The target was a DUF4178 domain-containing protein from Synechococcales.

Target sequence: MPQQRTLFNLQVGDVVQHLSRDWIVENTLVFDQEGFQWQEYYLRDGAEGVWLVVVDDDRIELSWMHQVPPEEVSVLFPLRDELVYQGIRYRLAEKGIANYRKTSRGSQQGGPCRFYDYAAPFDRVLSVEIYSASELLADSGEIEMCVGVRITPEALTLLPGDGRSVYS

Starting nanobody, numbered sequentially along the chain: QVQLVESGGGLVQAGGSLRLSCAASGFTFSNYEMNWFRRAPGKEREFVAAISPSGSGTFYTDSVQGRFTISRDHAKNTVSLQMNSLRPEDTAVYYCAADNVSNPSRYDYWGQGTRVTVSA

Predicted structure:
């Protein structure tokens, strides 16, 4: 029987239709903060990538986000209660430590993530995610900054992949 | 009244170890993310390590990853930082901080700090 896709069971290779475009799921991430879970999907259309963030907190909250260079905002630790990005003032709404599990084509990995979620008027969102280096201490930590907007589930159509590698 | 009291600082040679401790009182310890920050002379305070309220999640700044270990003891209301393979760059005053995860606007409580000096 074909398995219906939901916002909570998208897999690598599935398709998300949004903005009159087809976006292929390249990575799936599940985050766990003290037992509270949410999901992030990295979606790709050719060379362009975006993040779909899915949170079920009393209601489904979706964010459509794109990565931006962290140096375009002053990221000093501890992060401030307010950040300004491209003239927009964002206020801190949530922060913490989550453990994540990332699934890519042919691999899985996980670890801790320190996160800061900011909001601004008109459904604007900004996230800062800081990932641990490995236990071997080879490199500096990775900082991922994303900006975007909240969207509704009705803006998306979800299609399962064909069960075969897209790149084979 | 809320108190965070750090201890365990001192002078140590490079390559050595120290264990810092922070005793917490006056708040519901298990509801708080506990943090270590440090400030070197003439520099701004920087993040070192954090541990989630349950202890299930830890996070470290890159320069200490694999050398420092944060832990907490809910029975004793303490958070600790085991610092191994110390370097002169780790010389700083180390501060314990508590952050209520239900109110993320800022760190709620800070200790007075404990001095760590790492000689070459």
């Amino acid at each position: 029987m074909p398995q219906q896709r939901t916002l909570f069971n998208l897999q690598v290779g599935d398709v998300v239709q949004h903005l009159s475009r087809d976006w292929i799921v390249e990575n799936t991430l599940v985050f766990d903060q003290e037992g509270f879970q949410w999901q992030e999907y990295y979606l790709r259309d050719g060379a362009e990538g975006v993040w779909l963030v899915v949170v079920d907190d009393d209601r489904i909250e979706l964010s459509w986000m794109h990565q931006v260079p962290p140096e375009e905002v002053s990221v000093l630790f501890p992060l401030r209660d307010e950040l300004v990005y491209q003239g927009i003032r964002y206020r801190l709404a949530e922060k913490g430590i989550a453990n994540y599990r990332k699934t890519s084509r042919g691999s899985q990995q996980g670890g801790p993530c320190r996160f800061y979620d900011y909001a601004a008027p008109f459904d604007r969102v900004l996230s800062v995610e800081i990932y641990s280096a490995s236990e071997l201490l080879a490199d500096s930590g990775e900082i991922e900054m994303c900006v975007g907007v909240r969207i509704t589930p009705e803006a998306l159509t979800l299609l399962p992949g064909d069960g075969r590698s897209v790149y084979s | 009244q809320v108190q965070l009291v750090e201890s365990g600082g001192g002078l140590v040679q490079a390559g050595g170890s120290l264990r810092l401790s922070c005793a917490a009182s006056g708040f519901t310890f298990s509801n708080y993310e506990m943090n270590w920050f440090r400030r070197a002379p003439g520099k701004e305070r920087e993040f070192v390590a954090a541990i989630s309220p349950s202890g299930s999640g830890t996070f470290y700044t890159d320069s200490v990853q694999g050398r420092f270990t944060i832990s907490r003891d809910h029975a004793k209301n303490t958070v600790s930082l085991q610092m191994n393979s110390l370097r002169p760059e780790d010389t700083a005053v180390y501060y314990c901080a508590a952050d209520n995860v239900s109110n993320p606007s800022r760190y709620d409580y800070w200790g007075q700090g404990t001095r760590v000096t790492v000689s070459a």

All structures and binding effects described here were computed, and none was measured.

## Mutant 1: position 35

With N to Q at position 35, predicted engagement of the target waned. In the starting design, this CDR1 asparagine hydrogen-bonded to target R114. Glutamine carries the same amide one carbon farther out, which may have been a poor fit, but the mutant could not be placed reliably on the target. The starting design remained the incumbent.

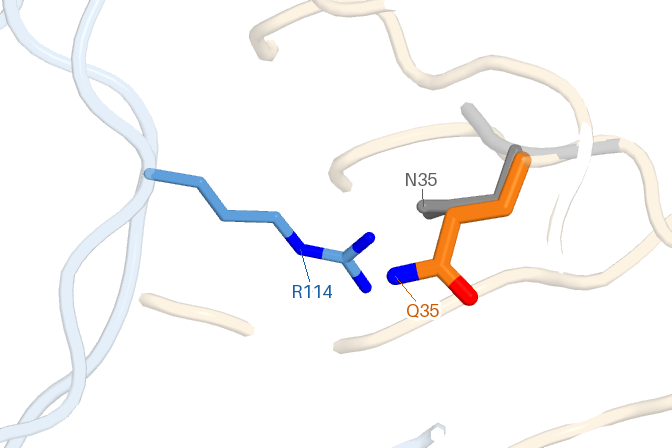
N to Q at position 35 beside target R114, with the old side chain in gray, the new one in orange and the target in blue. The close-ups each come from a single predicted structure, whose polar contacts are dashed; the text follows the consensus of the predictions, so the two can differ.

## Mutant 2: positions 35 and 107

N to L at position 35, together with Y to D at position 107, was predicted to be unfavorable for binding. Both original residues hydrogen-bonded to target R114. A leucine side chain cannot do so, and aspartate, although its charge suits arginine, has much less reach than tyrosine. No dependable structure emerged, and either change could have been responsible. Both were dropped.

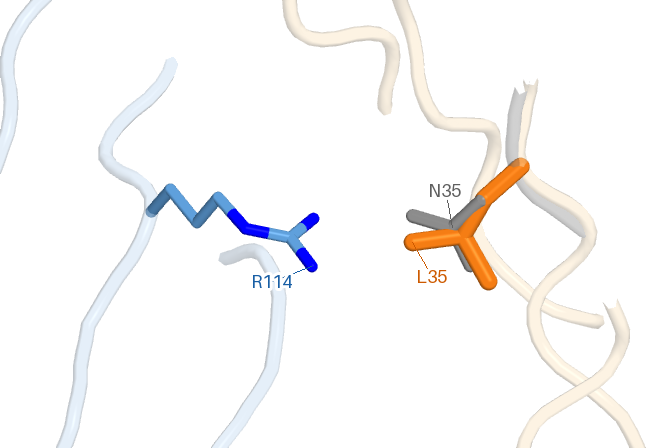
N to L at position 35 near target R114, with the mutant overlaid on the incumbent's pose.

## Mutant 3: position 51

I to Q at position 51 was a loss for modelled binding and was not kept. This CDR2 isoleucine only grazed target I97, and the mutant's placement was uncertain, so the contacts did not explain the result. One possibility is that the isoleucine supported the nanobody's own fold beneath the loop.

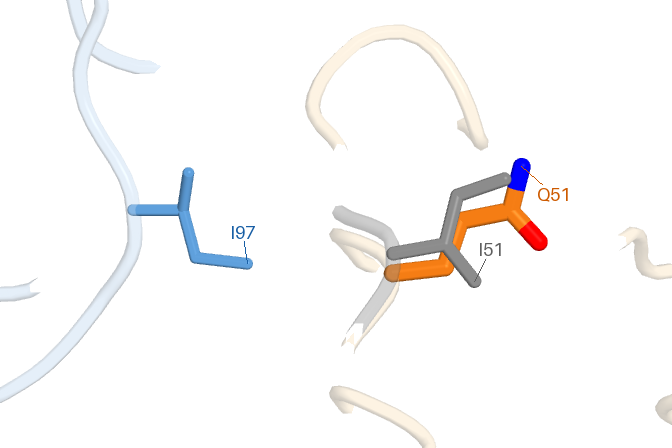
I to Q at position 51, shown with target I97.

## Mutant 4: position 56

The mutant with S to G at position 56, assessed against the target, showed a loss in predicted affinity. Binder S56 had made a hydrogen bond to target E34 and a backbone hydrogen bond with target N99. Glycine has no hydroxyl and adds flexibility, either of which might have weakened this part of CDR2, though no trustworthy complex was available to check. The serine stayed.

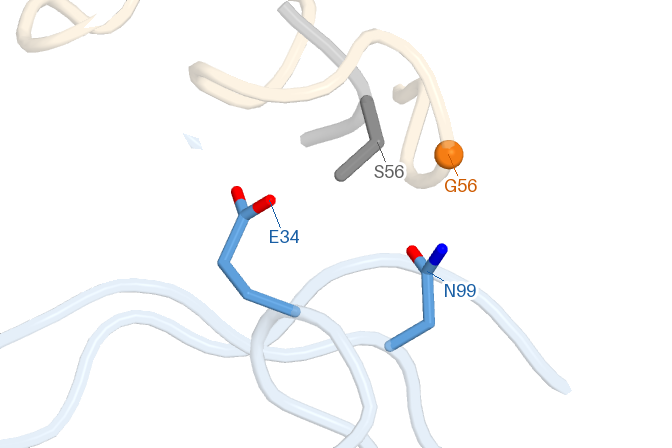
S to G at position 56, shown with target E34 and N99.

## Mutant 5: positions 53 and 59

After P to A at position 53 and F to G at position 59, computed affinity was reduced. Binder P53 had rested against target E34, while binder F59 lay across target I97, P112, C113, R114, I130, Y131 and S132. Removing such a widely engaged ring seemed the likelier cause, but the changes were not separated and the binding geometry was unresolved. Neither was retained.

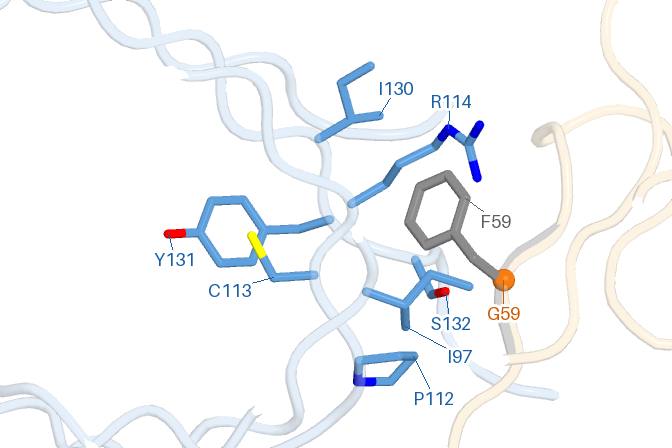
F to G at position 59, overlaid on the incumbent's pose, with target I97, P112 to R114 and I130 to S132.

## Mutant 6: position 57

With G to I at position 57, predicted engagement intensified greatly. The glycine had scarcely reached target I97 and N99, whereas isoleucine packed against target E34, I97, A98 and N99. A branched hydrophobic side chain probably filled unused space over this target strand.

Nearby, binder E33 gained a hydrogen bond to the backbone of target I97, and binder S52 settled against target E34 and I97. The advance came despite the loss of two links to target R114, the salt bridge from binder E33 and the hydrogen bond from binder N35. The backbone bond between binder S56 and target N99 also went. This mutant became the incumbent.

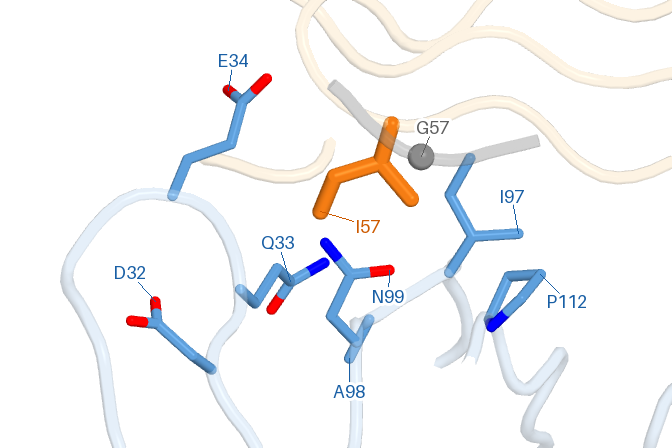
G to I at position 57 among target D32 to E34, I97 to N99 and P112.

## Mutant 7: position 52

S to R at position 52 was computed to be strongly unfavorable for binding and was discarded. The serine hydrogen-bonded to target E34 and fitted closely against both that residue and target I97. Arginine could in principle pair with the glutamate, but it was probably too large for the space. The mutant had no well-defined bound arrangement.

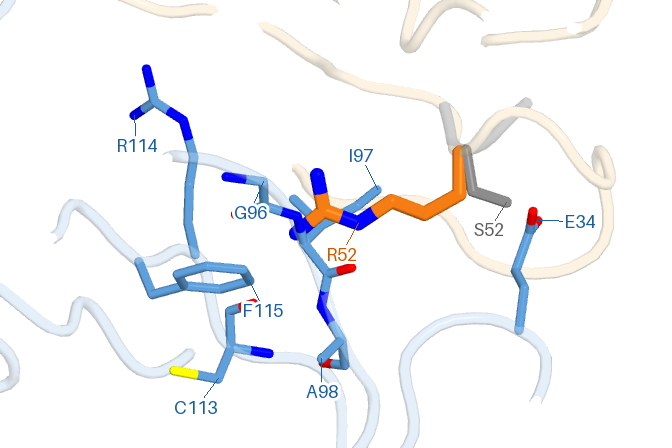
S to R at position 52, overlaid on the incumbent's pose, with target residues including E34, I97 and R114.

## Mutant 8: position 32

Y to F at position 32 was binding-neutral in the prediction. Neither ring made a lasting contact with the target, consistent with the hydroxyl of this CDR1 tyrosine contributing little. Elsewhere, binder W110 came to lie against target P78 without evident benefit. The incumbent kept its tyrosine.

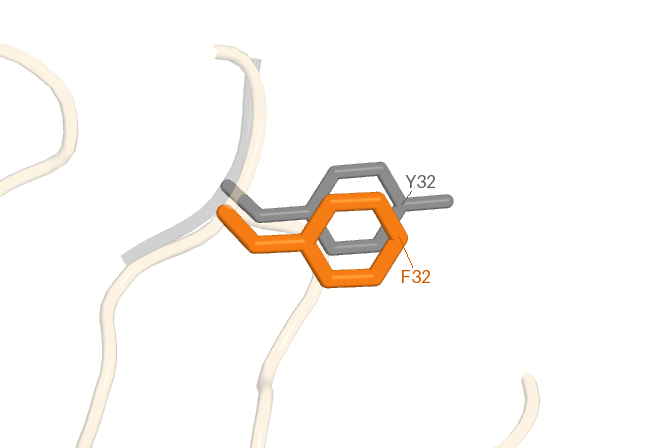
Y to F at position 32, with no target residue near enough to be drawn.

## Mutant 9: positions 52 and 99

The mutant with S to Y at position 52 and D to Y at position 99 showed a large loss in expected affinity. Binder S52 had hydrogen-bonded to target E34, and binder D99, in CDR3, had packed against target K95. Crowding at position 52 would agree with the arginine result, but removing an acid beside the lysine could also have mattered. No reliable complex was obtained, and both changes were abandoned.

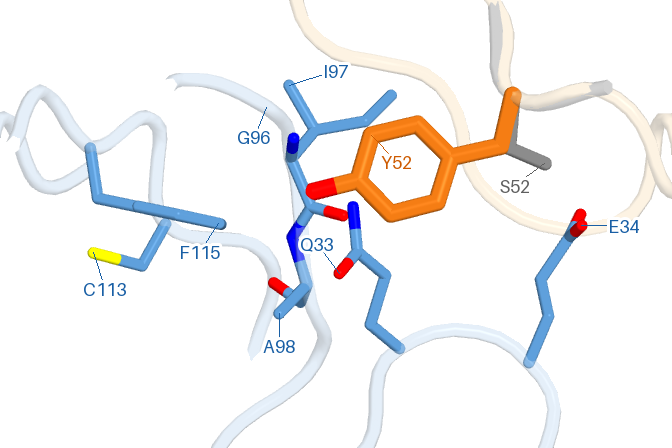
S to Y at position 52, overlaid on the incumbent's pose, with target residues including Q33, E34 and I97.

## Mutant 10: positions 53 and 101

After P to R at position 53 and V to P at position 101, predicted affinity improved. Binder P53 had only brushed target E34 in the incumbent, while arginine formed a backbone hydrogen bond with it and brought a complementary charge nearby. In CDR3, the valine had lightly touched target Q33 and K95, and proline was similarly peripheral, skimming target E94 as well. Binder E33 also gained a hydrogen bond to target Q33.

The contacts pointed toward the arginine, but this mutant alone could not assign the credit. Both changes passed into the new incumbent.

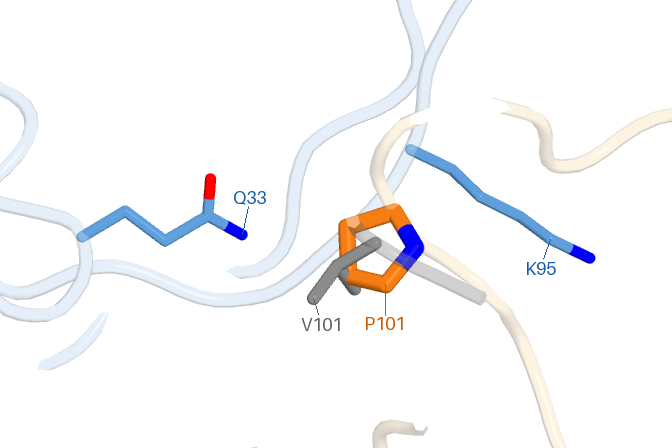
V to P at position 101, shown with target Q33 and K95.

## Mutant 11: positions 33 and 57

With E to S at position 33 and I to W at position 57, modelled engagement waned sharply. Binder E33 had lain against target G96 and hydrogen-bonded to target Q33 and the I97 backbone. Binder I57 had covered target E34 and I97 to N99. Serine may have been too short, or tryptophan too bulky, and the mutant's uncertain structure left both explanations open. The incumbent stood.

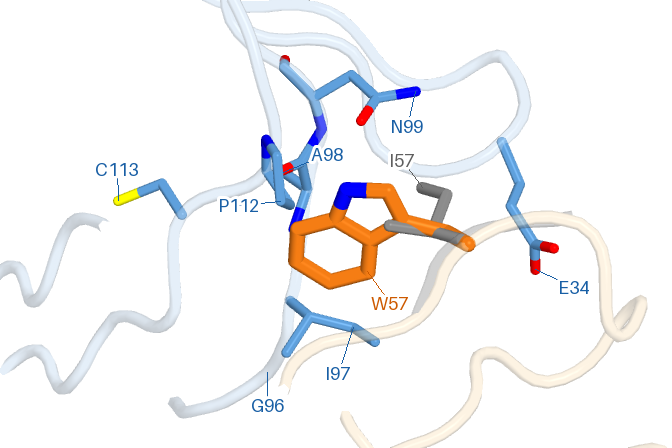
I to W at position 57, overlaid on the incumbent's pose, with target E34, G96 to N99, P112 and C113.

## Mutant 12: position 104

P to A at position 104 was predicted to be roughly neutral for binding. The CDR3 proline sat against target A93, E94 and K95, and alanine against target L92, A93 and E94. One small nonpolar residue apparently served as well as the other, with the contact shifted slightly along the target chain. The change was not adopted.

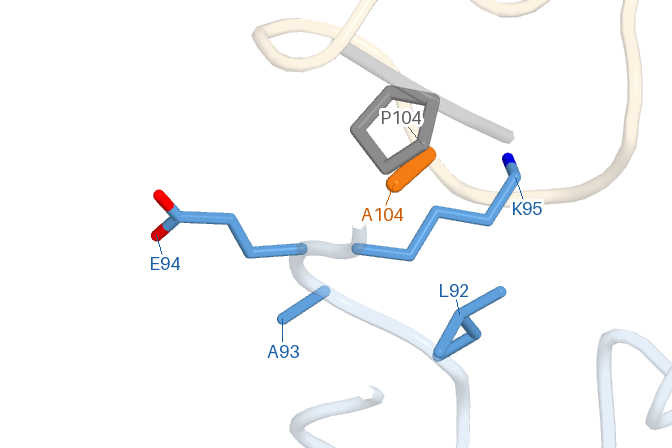
P to A at position 104 beside target L92, A93, E94 and K95.

## Mutant 13: position 101

P to V at position 101, a return to the starting residue, was essentially binding-neutral in the computation. Proline made only glancing contact with target Q33, E94 and K95, as did valine with target Q33, K95 and G96. Because binder R53 was still present, the result suggested that the arginine supplied most of the gain in mutant 10. The incumbent retained P101.

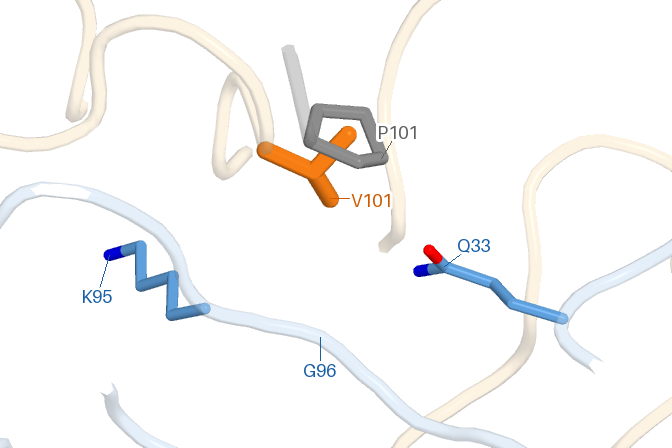
P to V at position 101, shown with target Q33, K95 and G96.

## Mutant 14: position 51

The mutant with I to W at position 51 showed a large loss in computed affinity and was set aside. Like isoleucine, tryptophan hardly met target I97, and the differences appeared elsewhere. Binder E33 lost its hydrogen bond to target Q33 and its packing against target G96, and binder R53 lost its backbone bond with target E34. New contact between binder F59 and target I97 did not compensate. Since both a polar and a bulky replacement fared worse, the isoleucine probably helped hold neighboring residues in position.

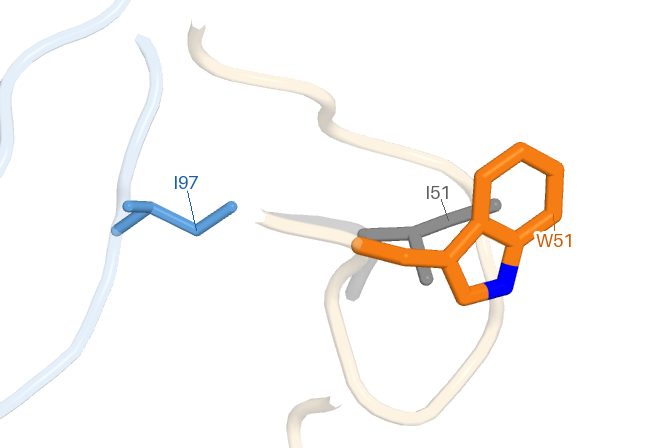
I to W at position 51, shown with target I97.

## Mutant 15: position 106

After R to L at position 106, predicted affinity improved. The CDR3 arginine had no consistent partner on the target. Leucine nestled against target L79, R80, L92 and Y116 and made a backbone hydrogen bond with target D81. A patch of two leucines and a tyrosine plausibly suited a hydrophobic residue, while target R80 may have repelled arginine.

Binder N100, N103 and S105 each gained a backbone hydrogen bond with target K95, suggesting that the loop had settled around the lysine. Binder E33 lost its bond to target Q33, binder F37 its contact with target P78, and binder R53 its backbone bond with target E34. The mutant took over as the incumbent.

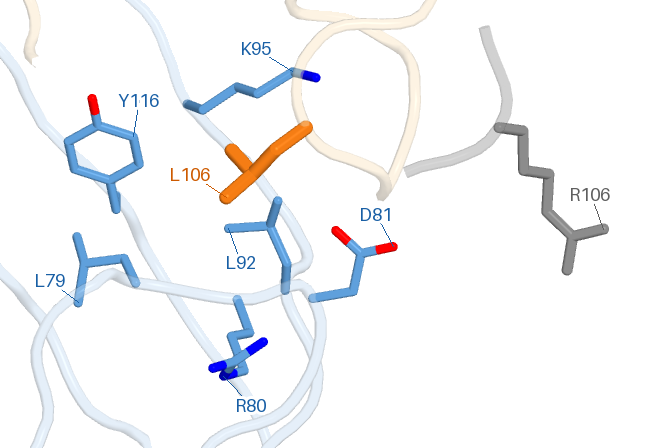
R to L at position 106, with the previous binder overlaid on the new pose, among target L79, R80, D81, L92, K95 and Y116.

## Mutant 16: position 33

With E to D at position 33, expected engagement persisted largely unchanged. Glutamate had contacted target G96 and hydrogen-bonded to the backbone of target I97. The shorter aspartate packed against target I97 instead, while binder S52 stopped doing so. The backbone bond thus seemed dispensable, at least with an acid still present. The incumbent kept E33.

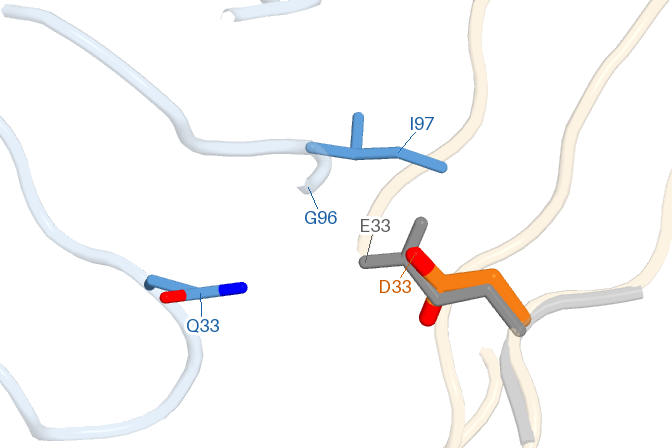
E to D at position 33 beside target Q33, G96 and I97.

## Mutant 17: position 59

F to Y at position 59 was about neutral for predicted binding and was not carried forward. Tyrosine preserved the packing against target P112, C113, R114, I130 and Y131, losing only that against target S132. The shared aromatic ring appeared to do the work, with no net benefit from the hydroxyl.

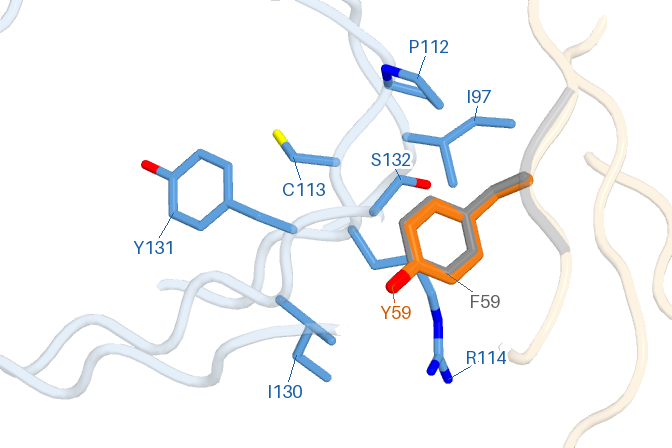
F to Y at position 59 with target I97, P112 to R114 and I130 to S132.

## The final design and the target's preferences

The best design was mutant 15, which had a confidently modelled interface and was predicted to bind far better than the starting nanobody. It carried P to R at position 53, G to I at position 57, V to P at position 101 and R to L at position 106.

Final sequence: QVQLVESGGGLVQAGGSLRLSCAASGFTFSNYEMNWFRRAPGKEREFVAAISRSGSITFYTDSVQGRFTISRDHAKNTVSLQMNSLRPEDTAVYYCAADNPSNPSLYDYWGQGTRVTVSA

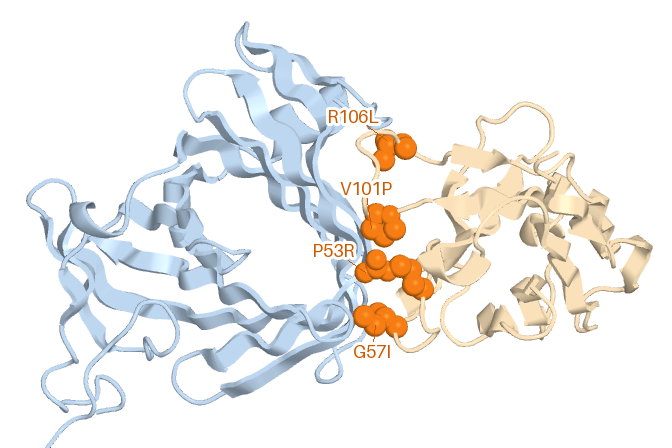
The whole final complex, with the target in pale blue, the binder in pale orange and the side chains that differ from the start as orange spheres.

The predictions favored hydrophobic coverage of the target's strands. Binder position 57 did well with isoleucine over target I97 to N99, and position 106 with leucine against target L79, L92 and Y116. Position 59 accepted either phenylalanine or tyrosine across target P112 to R114, I130 and Y131.

They also favored polar partners for the target's charges. In the final model, target E34 took hydrogen bonds from binder S52, S54 and S56 and a salt bridge from binder R53. Target K95 formed a salt bridge with binder D99 and backbone hydrogen bonds with CDR3, while binder Y107 hydrogen-bonded to target R114 and Y116. Either acid served at binder position 33, and positions 32, 101 and 104 tolerated the modest changes tried.

The predictions argued against a large side chain at binder position 52, glycine at 56, and glutamine at 35, and for keeping isoleucine at 51 despite its slight contact with the target. Leucine at 35, aspartate at 107, alanine at 53, glycine at 59, tyrosine at 99, serine at 33 and tryptophan at 57 appeared only in losing pairs, so they warranted caution, although their individual costs remained unknown.